We began with a nanobody of 116 residues, modelled against a DUF2634 domain-containing protein from the Terrabacteria group.

The target sequence, possibly just one domain of that protein: MSFSIAIENGDIAIQGDHFKLVDGTEKLTQDLTVWLKERFQSDRFHPQYGSTLDNYIGGVISSVTVYEIESEVNRVLRNYQSIQVKKFREDPSKFSPAEILAEITNISSNVYYDYLEVYIYFKTYQGTNGKIKLDVSVG

The starting nanobody: QVQLQESGGGLVQPGGSLRLSCAASGDISSILAEGWYRQSPGKQRELVATIYSNGATEHVYSVKGRFTISRENAKNAWYLQMNSLKPEDTGVYYCHALLDLFRFSWGQGTQVTVSS

Nothing was measured in a lab; every structure and outcome came from computation. Numbering runs sequentially along each chain, without an antibody scheme.

The nanobody sat across a target helix bearing V85, F88 and R89, and a loop bearing Y125. Against the helix it placed L32 from CDR1, Y52 from CDR2, and D100 and F102 from CDR3. Around the target's Y125 it gathered A33, Y37, T50, H96, L98 and F104. Each round made replacements in the parent, meaning the best design up to that point.

Round one tried L32F/Y52G, and predicted engagement fell far below the parent's. In the parent, L32 lay against the target's F88 and R89, while Y52 rested on F88 and P92 and hydrogen-bonded to the backbone of F95. The variant could not be placed reliably. Glycine removes a whole ring and phenylalanine might crowd the helix, but the pairing left the cause open.

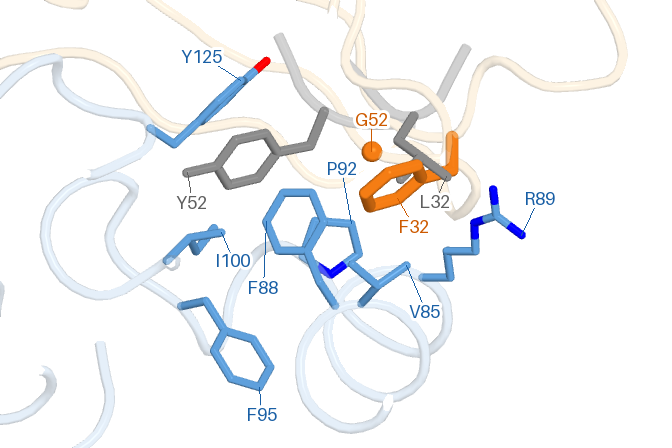
L32F/Y52G near target F88, R89, P92 and F95, with old side chains in gray, new ones in orange and target residues in blue. Each close-up shows one of several predicted models, with close polar atoms joined by dashes; the description keeps to bonds found in a majority of the models.

Round two tried N54V in CDR2. Of the two designs, the parent was the better predicted binder by far. N54 had touched the target's P92 and hydrogen-bonded to S93, and with valine there was no dependable pose. Valine cannot make that bond, and its branching may also have strained the loop.

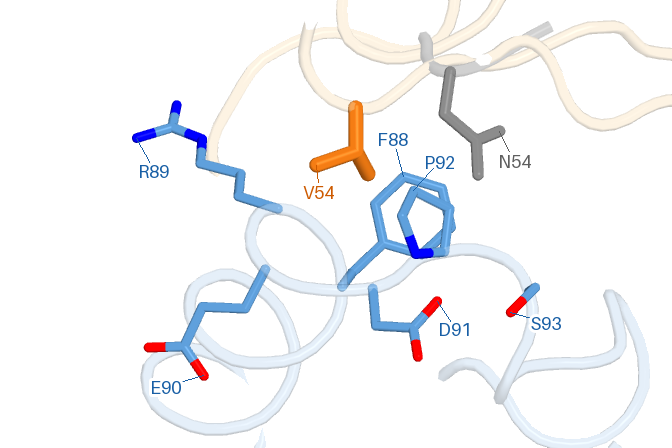
N54V beside target P92 and S93.

Round three was Y52K/H96F, and my read of the prediction was a large loss in affinity. The binder's H96 had both leaned on the target's Y125 and hydrogen-bonded to it. Phenylalanine kept a ring but lacked the nitrogens for that bond, while lysine put a flexible, charged chain where Y52 had met F88 and P92. No convincing complex emerged, and either replacement could have been responsible.

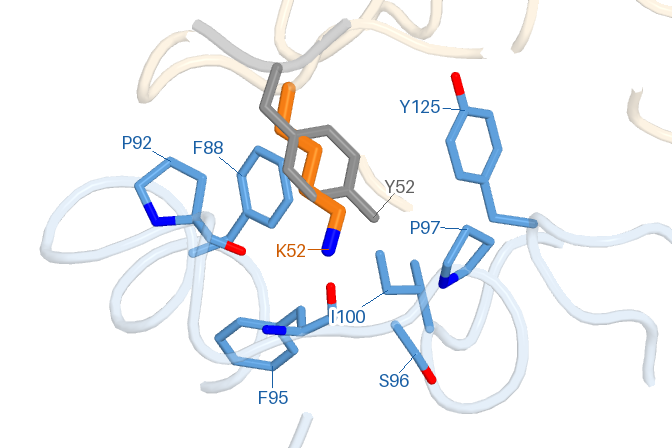
Y52K from the variant, laid onto the earlier design's pose, with target F88, P92 and F95.

In round four, S53W improved predicted engagement and became the parent. This CDR2 serine had only grazed the target's P92. Tryptophan reached across R89 and P92 and hydrogen-bonded to the backbone of F88, apparently covering surface that serine left bare. In the framework, Y37 gained packing against the target's Y125 and Q44 a hydrogen bond to N129, although the binder's Y52 lost its bond to F95.

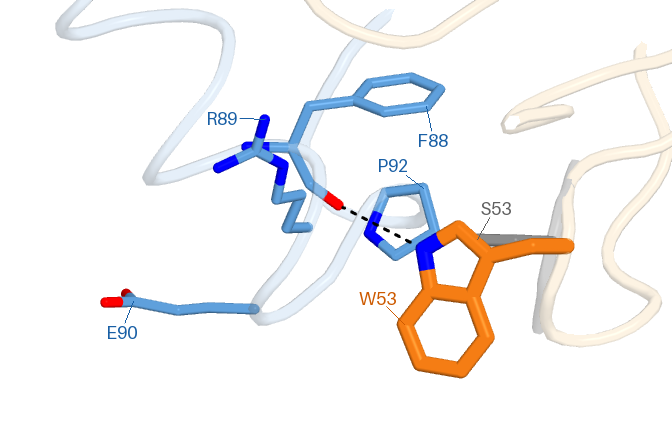
S53W with target F88, R89 and P92.

Round five brought W53F/T57K. Between parent and variant, the prediction favored the variant, so both replacements went forward. F53 gave up tryptophan's hydrogen bond but nestled against the target's F88, R89 and P92, and the bond from Y52 to the target's F95 returned. Position 57, also in CDR2, made no lasting contact as threonine or lysine. The smaller ring may have fitted better, though its contribution was never isolated.

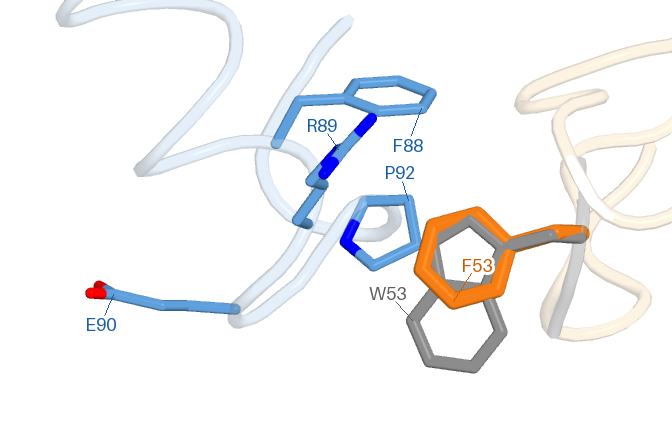
W53F with target F88, R89 and P92.

Round six tried L101F in CDR3, which I read as probably no real difference in predicted affinity. The binder's leucine had skimmed the target's Q81, S82 and V85, and phenylalanine merely skimmed Q81 and V85. The extra bulk seemed to find nothing to settle against, and the parent stayed.

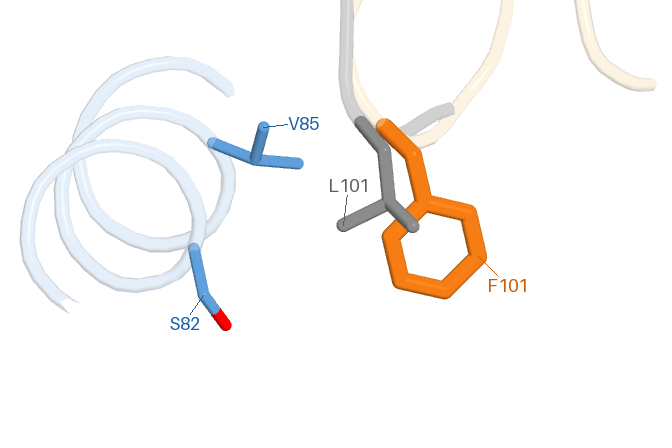
L101F near target S82 and V85.

With D100G/F104W in round seven, computed engagement dropped steeply. The binder's D100 had formed a salt bridge with the target's R89, and its F104 had lain against A102 and Y125. Glycine removed the charge and could have loosened CDR3, while tryptophan needed more room. With no trustworthy pose, I could not separate those effects.

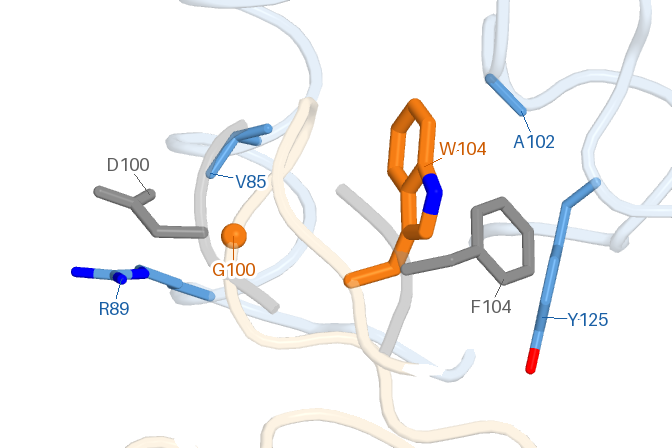
D100G/F104W laid onto the earlier design's pose, with target R89, A102 and Y125.

Round eight tested Y52F alone, and the parent was expected to bind much better than the variant. The only thing removed was the hydroxyl that bonded to the backbone of the target's F95, yet the nanobody no longer found a reliable position. That suggested a ring alone was insufficient. Still, the W53 design had done well without this bond, so the bond may not be the whole explanation.

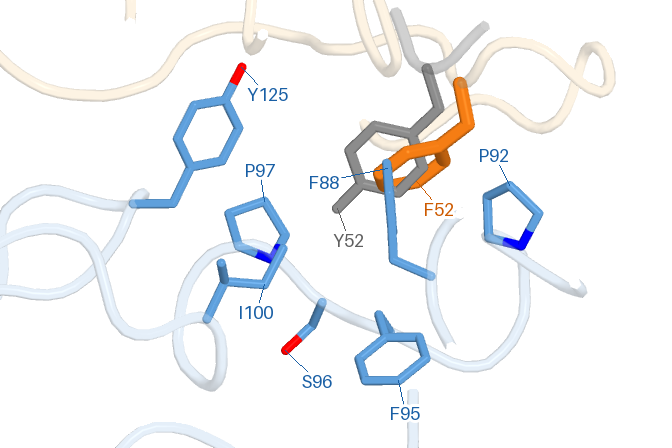
Y52F among target F88, P92 and F95.

Round nine paired E34R/D100N, and my read was little change in predicted affinity, so neither was kept. E34, in CDR1, had brushed the target's Y125, and arginine made no persistent contact. N100 exchanged the salt bridge for a hydrogen bond to the same target residue, R89, and the binder's A33 picked up contact with Y125. In this pairing, at least, a neutral polar partner seemed enough for the target's arginine.

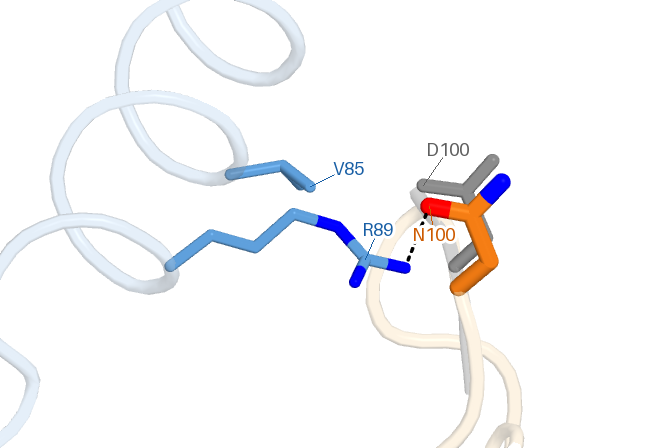
D100N with target V85 and R89.

In round ten, Y52I sharply reduced predicted engagement. Isoleucine offered neither the flat ring that had lain against the target's F88 and P92 nor the hydroxyl that had reached F95, and the pose became uncertain. Hydrophobic character by itself did not appear to satisfy this site.

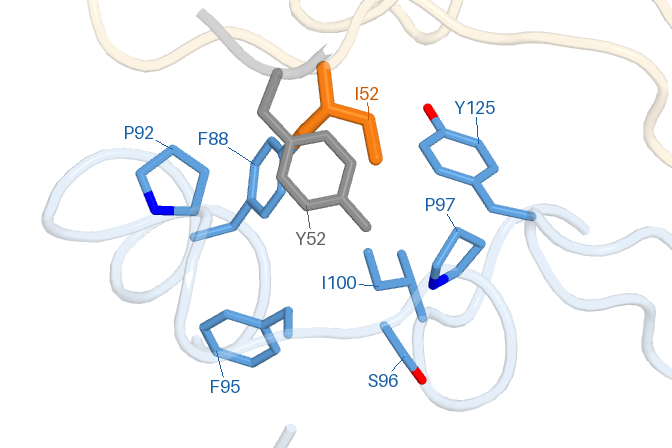
Y52I among target F88, P92 and F95.

Round eleven tried F104I in CDR3. Of the two, the variant was the better predicted binder, and it became the parent. Phenylalanine had touched both A102, on a target strand, and Y125; isoleucine kept only Y125. The contacts did not explain the gain, though a smaller side chain may have sat more easily in the cluster around that tyrosine.

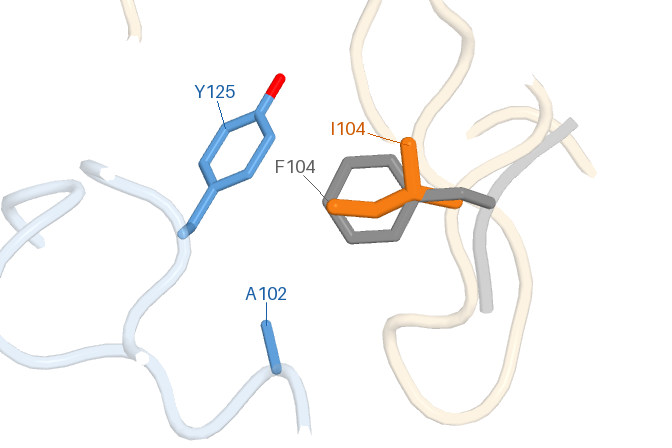
F104I with target A102 and Y125.

Round twelve was L98I, also in CDR3, and I read it as a probable loss in predicted affinity. Like leucine, isoleucine touched the target's Y125. But the binder's I104 lost its contact there, even as its L101 gained one with the target's S82. Moving the branch closer to the backbone may have disturbed how these neighbors fitted together. L98 stayed.

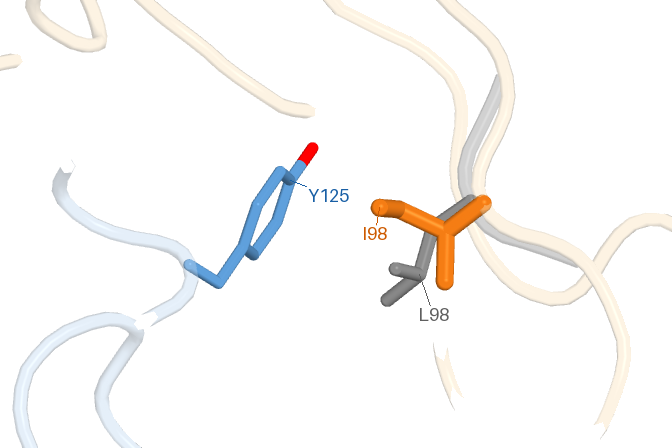
L98I beside target Y125.

Round thirteen returned to Y52I, now in the parent carrying I104, and modelled engagement was greatly reduced. This time there was a pose to inspect. I52 still touched the target's F88 and P92 but made no bond to F95, and the neighboring F53 lost its contacts with F88, R89 and P92. I inferred that the tyrosine also helped hold its CDR2 neighbor against the helix.

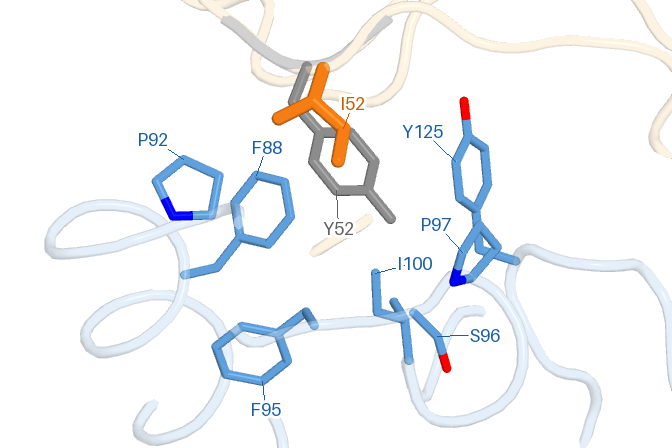
Y52I with target F88, P92, F95 and P97.

Round fourteen tried L98F, and the comparison favored the parent as the stronger predicted binder. The ring reached the target's I100 and A102 as well as Y125, and the binder's F102 gained contact with Q81. However, the binder's L47 came away from Y125, its N54 lost the hydrogen bond to S93, and its L101 lost a backbone bond to Q81. The larger side chain apparently won local contact by shifting the rest of the interface.

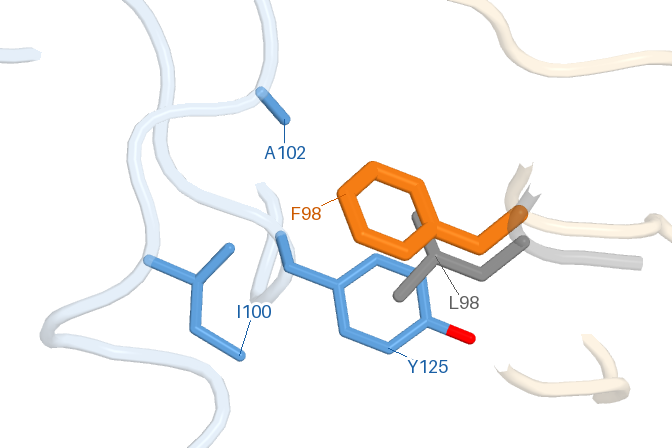
L98F with target I100, A102 and Y125.

For T50V/D100Y in round fifteen, my read was probably a loss in predicted affinity. In CDR2, valine kept threonine's packing against the target's Y125 but could not hydrogen-bond to it. The binder's Y100 lay on the target's V85 and R89 without the salt bridge. Its Y52 and N54 also lost their bonds to F95 and S93. Trading polar contacts for packing seemed costly, but neither replacement could be singled out.

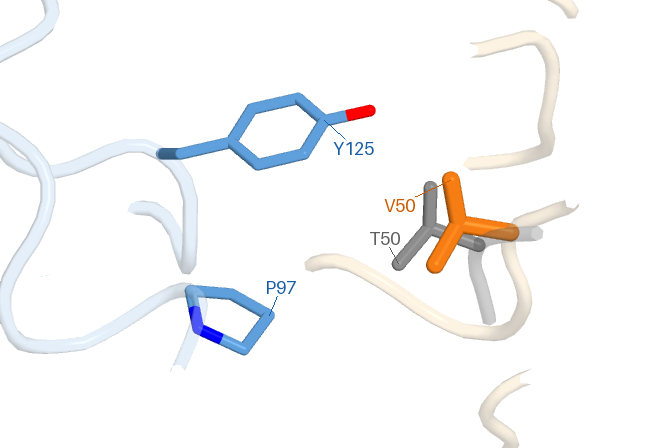
T50V with target P97 and Y125.

In round sixteen, D100V alone left predicted engagement far below the parent's. Valine offered the target's R89 neither a charge nor a hydrogen bond, and no credible pose was found. Taken with the asparagine, glycine and tyrosine variants, this suggested that the position preferred a short polar side chain able to meet the arginine.

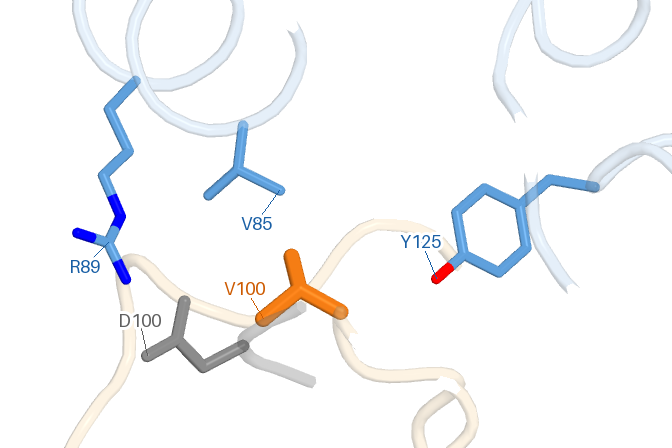
D100V with target V85, R89 and Y125.

Round seventeen tried A56K in CDR2, and neither design came out as the better predicted binder. Alanine had hardly reached the target's S93, whereas lysine lay against it and hydrogen-bonded to its backbone. Perhaps the cost of restraining a flexible side chain offset those contacts. The parent was retained.

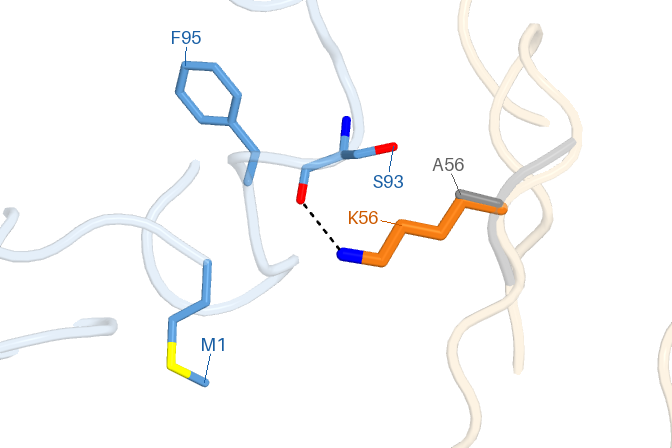
A56K near target M1, S93 and F95.

The best design overall was therefore the one from round eleven, carrying S53F/T57K/F104I relative to the start. It was predicted to bind far better than the starting nanobody, with a confidently modelled interface.

Its sequence: QVQLQESGGGLVQPGGSLRLSCAASGDISSILAEGWYRQSPGKQRELVATIYFNGAKEHVYSVKGRFTISRENAKNAWYLQMNSLKPEDTGVYYCHALLDLFRISWGQGTQVTVSS

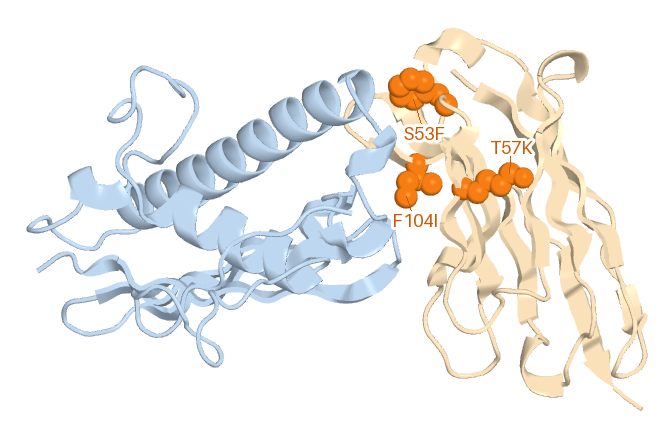
The whole final complex, with the target in pale blue, the binder in pale orange and side chains that differ from the start as orange spheres.

So what did this target want? Around its F88, R89 and P92, the predictions favored two aromatic residues in the binder: tyrosine at 52, with its hydroxyl toward the F95 backbone, and a ring at 53, where the best design had phenylalanine. They favored asparagine at binder position 54, bonding to the target's S93, and a short polar partner for R89 at binder position 100, either aspartate or possibly asparagine. The binder's L32 and F102 also covered the helix, though neither was tested alone.

Around the target's Y125, the predictions favored a close fit over bulk, with leucine at binder position 98 and isoleucine at 104. The binder's T50 and H96 supplied hydrogen bonds there and seemed worth keeping, although each was changed only in a pair.

The predictions argued against replacing the binder's Y52, putting valine at 54 or 100, and enlarging or rebranching L98. They gave no reward for larger side chains at 56 or 101. Added contacts appeared most useful when they covered the target's helix while leaving the surrounding fit largely intact.